A tryptophan on a helix of the target, a thioredoxin family protein from Deinococcus, was the most distinctive residue of the binding site. Charged and aliphatic side chains lined the same helix, and the loop beyond it carried an arginine and a methionine.

The target sequence was: MPVTRLELCTDHLTIEQRETLLDTVWDALRISPGMVSADGNVELCLSQCGAQVSAEDAPLVRVDGQEYRNVTPERLQTLLRRWSR

The starting design, an 84-residue helical minibinder, was: HHIKRAVEQAEEDFKEAQREMNEAERKYPGSPRLEIADDVLNRAYKLRRKAVRLYEDGASDRKIAIVLIEFAITVAILLHLIFH

Predicted complex (target, then binder):
């Protein structure tokens, strides 16, 4: 059974931005990087954006390869609602 | 030197505590005690993240150690709730 892969690109993020986004995922799903949610449906990974992604695209998030650019903590919370506790 | 290792140990301790919590939730779904433990786990997460943030920001070893002590107490409470 496939696990949805939630990737947070850490390139171009300040420490504060990274931590705020990670806390957003924890608050919604109670997972940290490298963990799968308790129901087994979502895995959080940290990744690198790749050479083709600029600082203007950050924060970048991928959901099973679908890229979302300029993801604020609020937009991230909205994306996470389908799996939220 | 020593504080860095202590922060790394806290990350390892948190992962183990969460594994124990996940196992307990599978064994006793819906337990009221585990609902309380989930709140304590959340506090442990926030304390661990605070310690990492302080370390990365170059805060004093004393300030980091205080947060790590609070983290350790919180984990002990969590494990008590899981295994009472």
């Amino acid at each position: 059974m496939p696990v949805t892969r939630l990737e947070l690109c850490t390139d171009h993020l300040t420490i504060e931005q990274r931590e705020t986004l990670l806390d957003t995922v924890w608050d919604a799903l109670r997972i940290s990087p490298g963990m799968v949610s308790a129901d087994g449906n979502v895995e959080l990974c940290l990744s690198q954006c790749g050479a083709q992604v600029s600082a203007e695209d950050a924060p970048l998030v991928r959901v099973d390869g679908q890229e979302y650019r300029n993801v604020t903590p609020e937009r991230l919370q909205t994306l996470l609602r389908r799996w939220s506790r | 030197h020593h504080i860095k290792r202590a922060v790394e140990q806290a990350e390892e301790d948190f992962k183990e505590a969460q594994r124990e919590m996940n196992e307990a939730e599978r064994k006793y779904p819906g337990s009221p005690r585990l609902e309380i433990a989930d709140d304590v786990l959340n506090r442990a997460y926030k304390l661990r993240r605070k310690a990492v943030r302080l370390y990365e920001d170059g805060a004093s070893d004393r300030k980091i150690a205080i947060v790590l002590i609070e983290f350790a107490i919180t984990v002990a409470i969590l494990l008590h709730l899981i295994f009472h």

All structures and binding outcomes described here were predicted by computation, not measured. At the start, binder residues Phe14 and Gln18 from helix 1 and Leu41, Asn42 and Tyr45 from helix 2 surrounded the target's Trp26. Each variant was made by mutating the best design so far.

The first variant, N42S+E56I, changed two residues of helix 2. Asn42 had hydrogen-bonded to target Trp26 and touched Arg30, while Glu56 had paired with target Arg18 and touched Ile15. Checked in silico, it looked like a downgrade and was set aside. No reliable binding mode emerged, and the loss of either polar interaction could have been responsible.

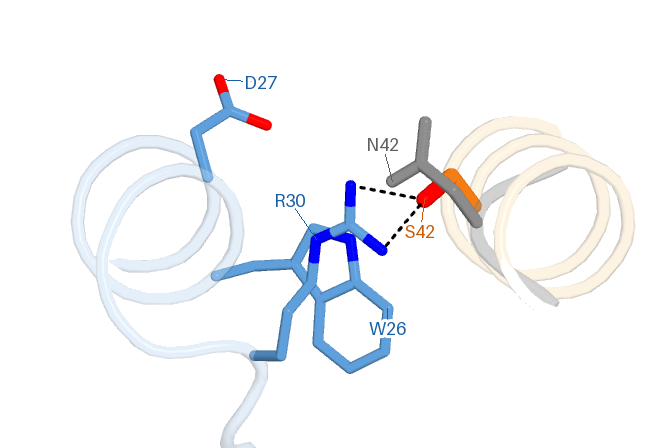
N42S is shown with the old side chain in gray, the new one in orange and target Trp26, Asp27 and Arg30 in blue. Dashes in these pictures mark polar contacts in a single prediction; a bond that most other predictions lack is treated as absent in the text.

Q18N shortened a helix 1 glutamine that lay against target Trp26 and Met35 and hydrogen-bonded to the Arg30 backbone. Predicted binding improved greatly, and the mutation was kept. Asparagine held the same contacts, but the binder shifted, bringing its Phe14 and Lys15 onto target Met35. Binder Lys46 and Arg49 lost their salt bridges to target Asp27 and Asp23, respectively. The shorter amide may have seated helix 1 more snugly against the loop.

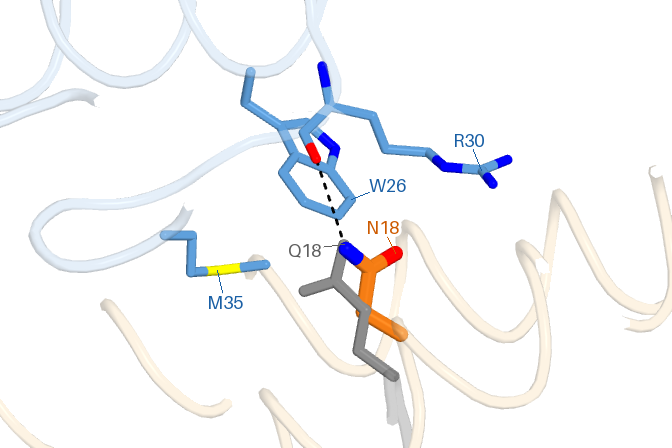
Q18N is shown beside target Trp26, Arg30 and Met35.

R49H replaced a helix 2 arginine that now paired with target Glu19, close to the like charge of target Arg18. The resulting sequence was predicted to bind far more loosely. Histidine touched Glu19 without a salt bridge, and binder Tyr45 lost its hydrogen bond to the target's Leu22 backbone. Although binder Arg53 took over the pairing with Glu19, a long cation at position 49 apparently suited the site better.

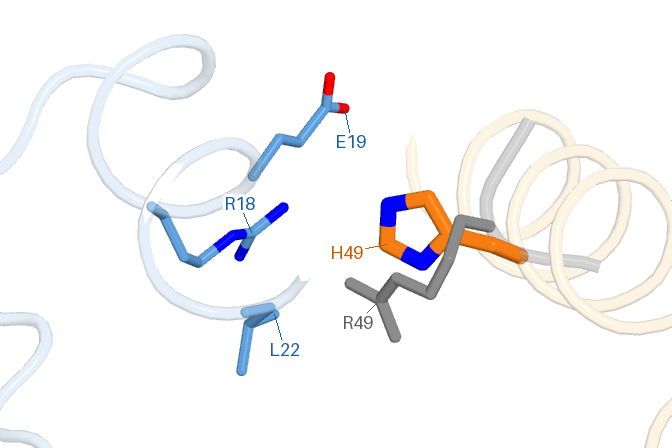
R49H is shown with target Arg18, Glu19 and Leu22.

K15M+N22D altered helix 1, where Lys15 rested on target Met35 and Asn22 on target Ala38. In the model, this binder engaged the target much less tightly than the best design so far. Methionine still reached Met35, whereas aspartate only grazed Ala38. The mutations also made the helix more negative, but their effects could not be separated.

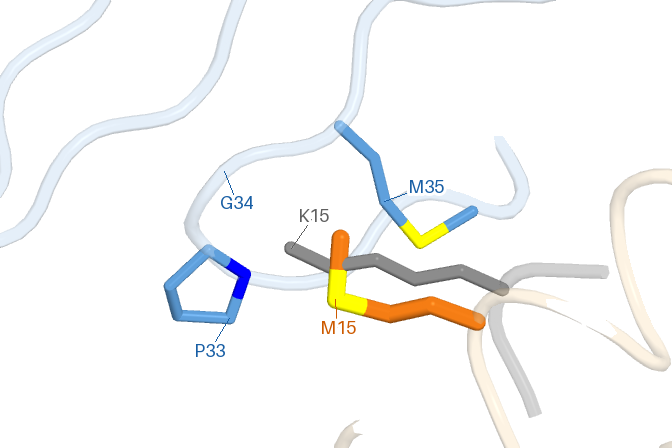
K15M is shown near target Pro33, Gly34 and Met35.

N18Q+N42S changed both binder asparagines flanking target Trp26. Asn18 had touched that ring and target Met35 while bonding to the Arg30 backbone, and Asn42 had hydrogen-bonded to the indole. The pair made for a far worse predicted binder, with no dependable placement on the target. Returning to glutamine presumably undid the earlier gain, and serine may have been too short to reach the indole.

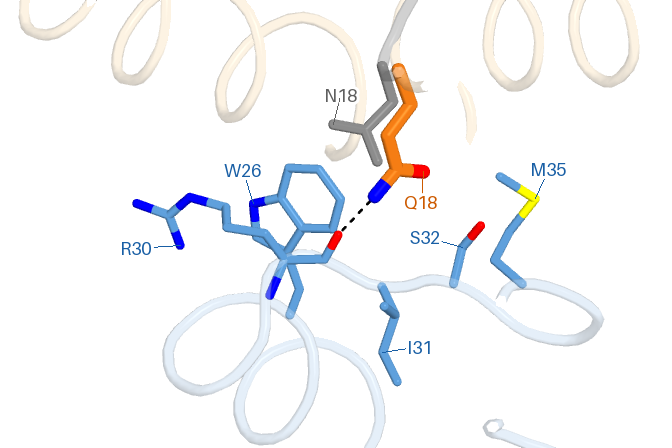
N18Q is shown among target Trp26, Arg30, Ile31, Ser32 and Met35.

R53T+D57K lay toward the end of helix 2, where Arg53 contacted target Ile15 and Glu19 and Asp57 only brushed Ile15. By computation it looked like an upgrade, and both mutations were carried forward. Threonine kept both contacts and lysine settled against Ile15, although binder Asn18 lost its backbone hydrogen bond. The threonine methyl and lysine methylenes plausibly suited the nonpolar isoleucine, but neither mutation was tested alone.

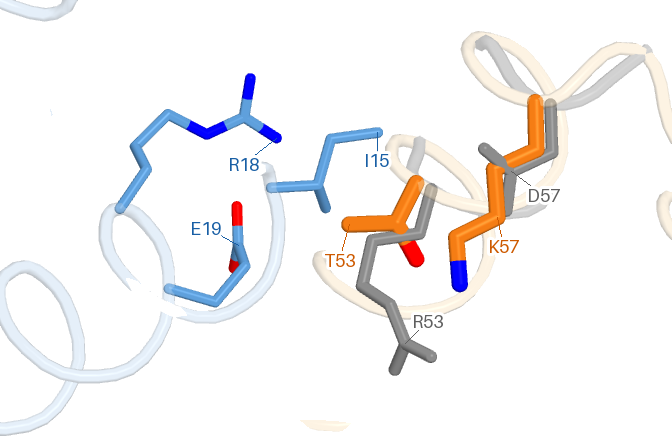
R53T+D57K is shown with target Ile15, Arg18 and Glu19.

K15I+E25S removed two charges from helix 1: Lys15, lying on target Met35, and Glu25, salt-bridged to target Arg30. Modelled binding suffered. Isoleucine preserved the methionine contact, but serine found no steady partner and binder Leu41 lost touch with Arg30. Weaker engagement of that arginine was a likely cause.

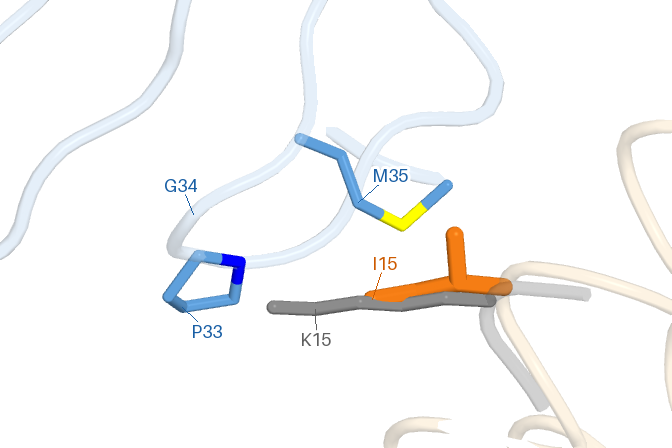
K15I is shown beside target Pro33, Gly34 and Met35.

R49Y+E56I replaced the helix 2 residues that formed salt bridges with target Glu19 and Arg18, respectively. This sequence was computed to bind far more loosely, and its position on the target was uncertain. Two uncharged side chains could not reproduce the ion pairs, which probably helped align the binder along the target helix.

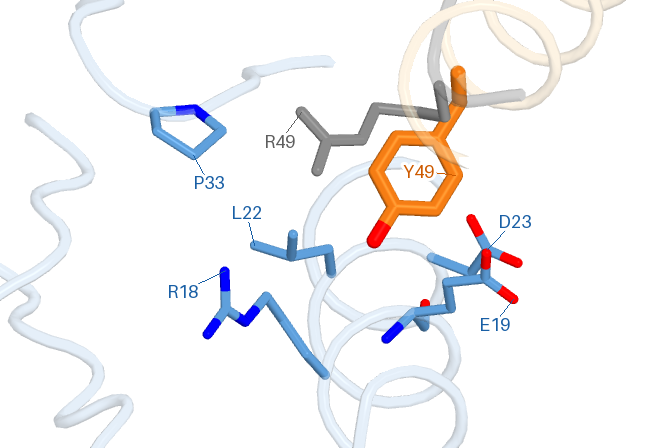
R49Y is shown among target Arg18, Glu19, Leu22, Asp23 and Pro33.

T53A+L68I combined a change at binder Thr53, which touched target Ile15 and Glu19, with one in helix 3 that had no steady target contact. The variant was predicted to engage less tightly than the best design so far. Alanine scarcely reached Ile15 and binder Ile68 stayed off the interface, while binder Asn18 regained its backbone bond. Lost packing at position 53 was the simplest explanation, though an effect of L68I on the fold remained possible.

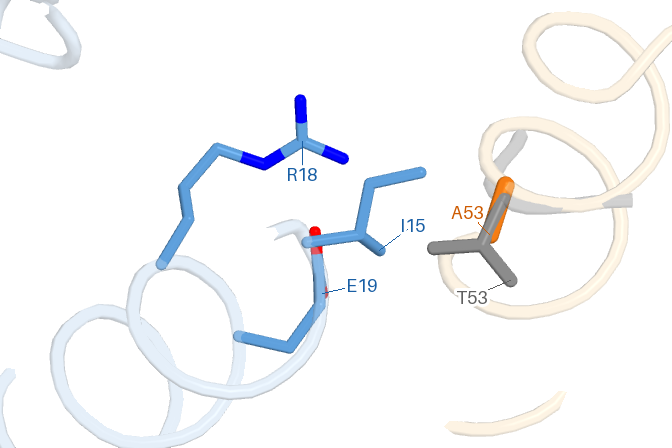
T53A is shown near target Ile15, Arg18 and Glu19.

N22Q+Y45R altered binder Asn22, next to target Ala38, and binder Tyr45, which lay against target Asp23 and Trp26 and hydrogen-bonded to Asp23 and the Leu22 backbone. The combination made for a much worse binder in the prediction. Glutamine retained Ala38, and arginine kept several tyrosine contacts while adding a salt bridge to Asp23. However, binder Glu25 and Leu41 released target Arg30, and binder Arg48 lost its hydrogen bond to target Ser32, suggesting a wider disturbance.

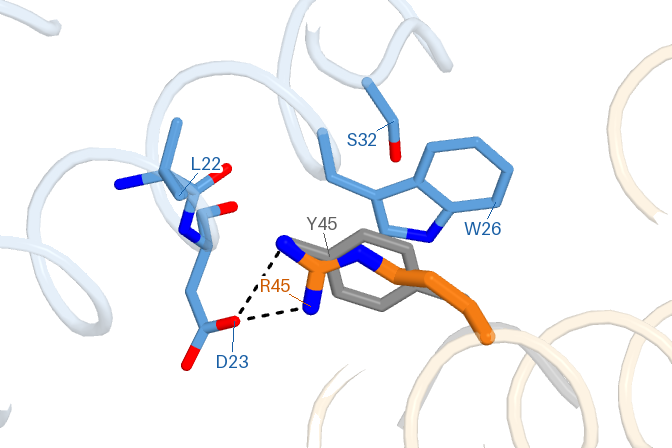
Y45R is shown with target Leu22, Asp23, Trp26 and Ser32.

D38L+Y45R paired the same tyrosine replacement with a change at helix 2 Asp38, a salt-bridge partner of target Arg30. Evaluated in silico, it looked like a large downgrade. Leucine touched Arg30 without balancing its charge, and the new arginine paired with target Asp23 but made none of the tyrosine's backbone bonds. Both Y45R variants hinted that an ion pair was a poor substitute for the phenol ring, although each carried a second mutation.

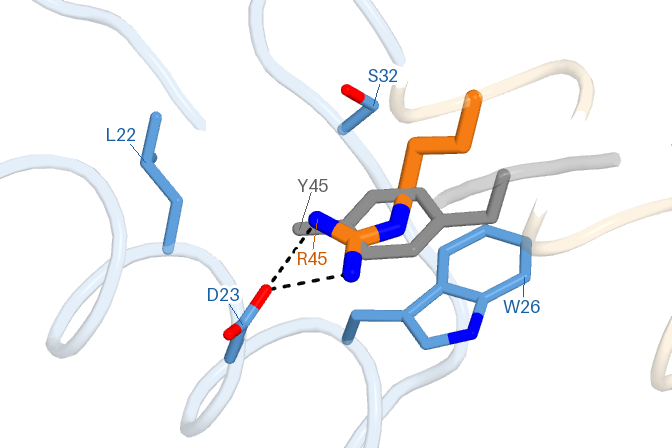
Y45R is shown in this variant beside target Leu22, Asp23, Trp26 and Ser32.

F14H+E25Q changed helix 1 at Phe14, which spanned target Trp26 and Met35, and at Glu25, the partner of target Arg30. Predicted binding weakened. Histidine touched only Trp26, glutamine made no lasting contact, and binder Leu41 parted from Arg30. The smaller, more polar ring and the missing charge could each have contributed.

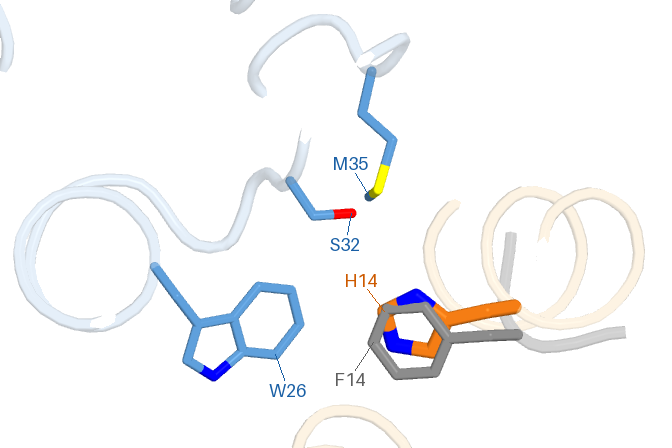
F14H is shown near target Trp26, Ser32 and Met35.

K15S+L41F shortened the binder lysine on target Met35 and enlarged the helix 2 leucine that touched target Trp26 and Arg30. The sequence bound far more loosely in the model. Serine left the interface, phenylalanine contacted only Trp26, and binder Glu25 lost its bridge to Arg30. Reduced coverage of the target loop seemed a reasonable explanation.

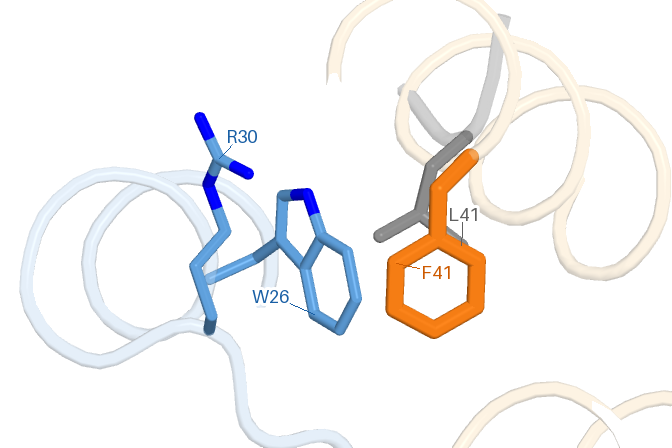
L41F is shown with target Trp26 and Arg30.

F14Y+K15S changed two helix 1 neighbours that both touched target Met35, with Phe14 also meeting target Trp26. This binder was expected to engage much less tightly than the best design so far. Tyrosine kept Trp26, but neither new residue held Met35, and binder Glu25 and Leu41 lost target Arg30. As with the preceding variant, uncovering the methionine may have been costly.

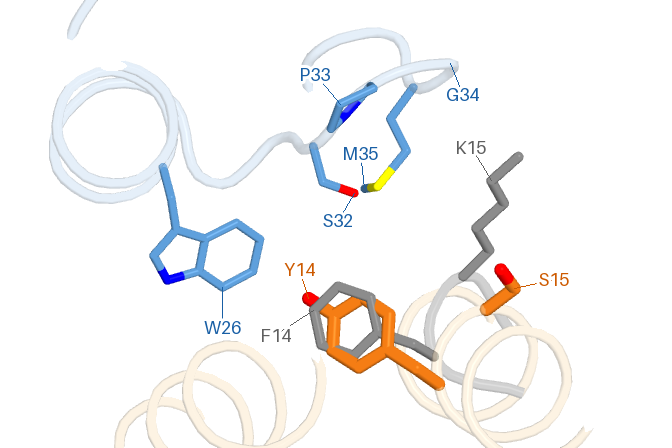
F14Y+K15S is shown among target Trp26, Ser32, Pro33, Gly34 and Met35.

K15N+Y45L replaced the binder lysine on target Met35 and the binder tyrosine that engaged target Leu22, Asp23 and Trp26. Together they made for a far worse predicted binder. No trustworthy complex was obtained, so contacts could not explain the result, though leucine lacked both the ring and the hydroxyl of tyrosine.

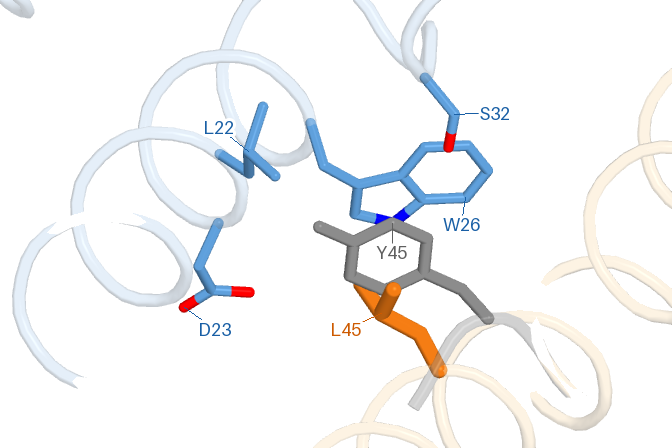
Y45L is shown beside target Leu22, Asp23, Trp26 and Ser32.

K15V+N22Y placed more hydrophobic residues at the helix 1 positions facing target Met35 and Ala38. On computational assessment it looked like a downgrade. Both contacts persisted and binder Asn18 regained its backbone bond, but binder Glu25 and Leu41 disengaged from target Arg30. The bulky tyrosine or the branched valine may have altered how the helix sat against the loop.

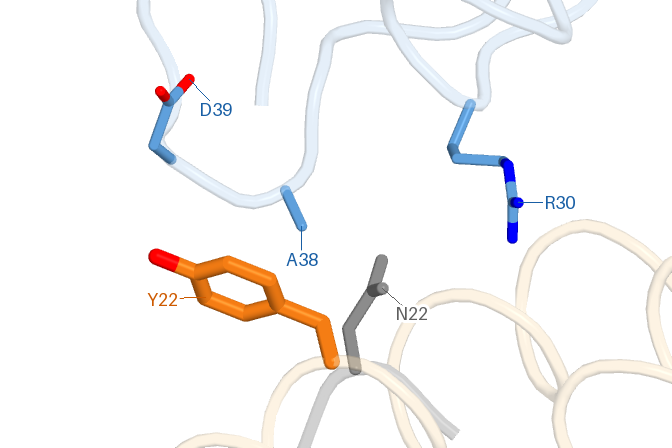
N22Y is shown near target Arg30, Ala38 and Asp39.

L41R+R48M altered helix 2 at Leu41, which lay against target Trp26 and Arg30, and at Arg48, which hydrogen-bonded to target Ser32. Predicted binding improved, and both mutations were kept. Arginine preserved the leucine's contacts despite approaching the positive charges of target Arg30 and Arg85, while methionine only skimmed Ser32. Binder Lys15 gained a hydrogen bond to the target's Gly34 backbone, and binder Asn18 re-engaged Trp26 and the Arg30 backbone, although binder Glu25 lost its bridge to Arg30. The helix 1 gains may have outweighed the repulsion, but neither mutation could be credited alone.

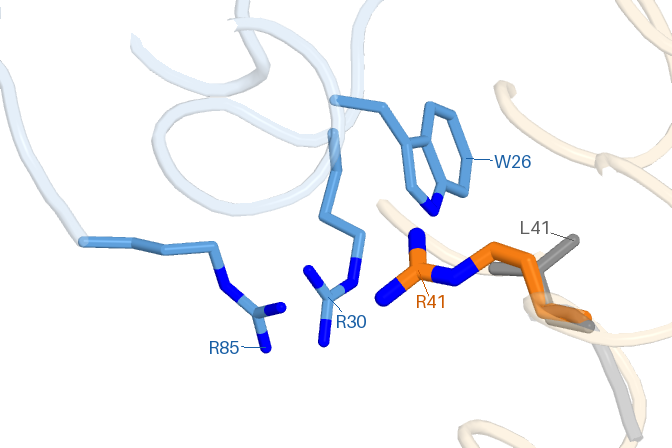
L41R is shown with target Trp26, Arg30 and Arg85.

The best design overall was therefore Q18N+L41R+R48M+R53T+D57K, which had a confidently modelled interface and was predicted to bind far better than the start.

Its sequence was: HHIKRAVEQAEEDFKEANREMNEAERKYPGSPRLEIADDVRNRAYKLMRKAVTLYEKGASDRKIAIVLIEFAITVAILLHLIFH

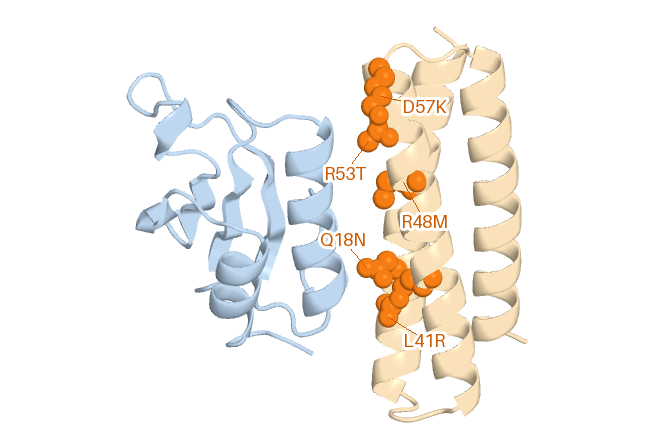
The whole final complex is shown with the target in pale blue, the binder in pale orange and the side chains that differ from the start as orange spheres.

Taken together, the predictions favored a binder that enclosed target Trp26 between two helices while covering the adjacent Met35. On the binder, this meant phenylalanine at position 14, a long lysine at 15, asparagines at 18 and 42, and a tyrosine at 45 that could both pack and hydrogen-bond. The preference for the shorter amide at 18 and for arginine over histidine at 49 rested on single mutations, whereas the others were inferred from pairs.

Around this centre, the favored design matched the target's charges, with binder Asp38, Lys46, Arg49, Glu56 and Glu25 meeting target Arg30, Asp23, Glu19, Arg18 and Arg85, respectively. Binder Thr53 and Lys57 covered target Ile15, and binder position 41 accommodated a side chain that reached both Trp26 and Arg30, even a positively charged one. The predictions disfavored variants that stripped the binder's acidic residues at 25, 38 or 56, replaced its Phe14, Tyr45 or Arg49, or shortened its Lys15 or Asn42.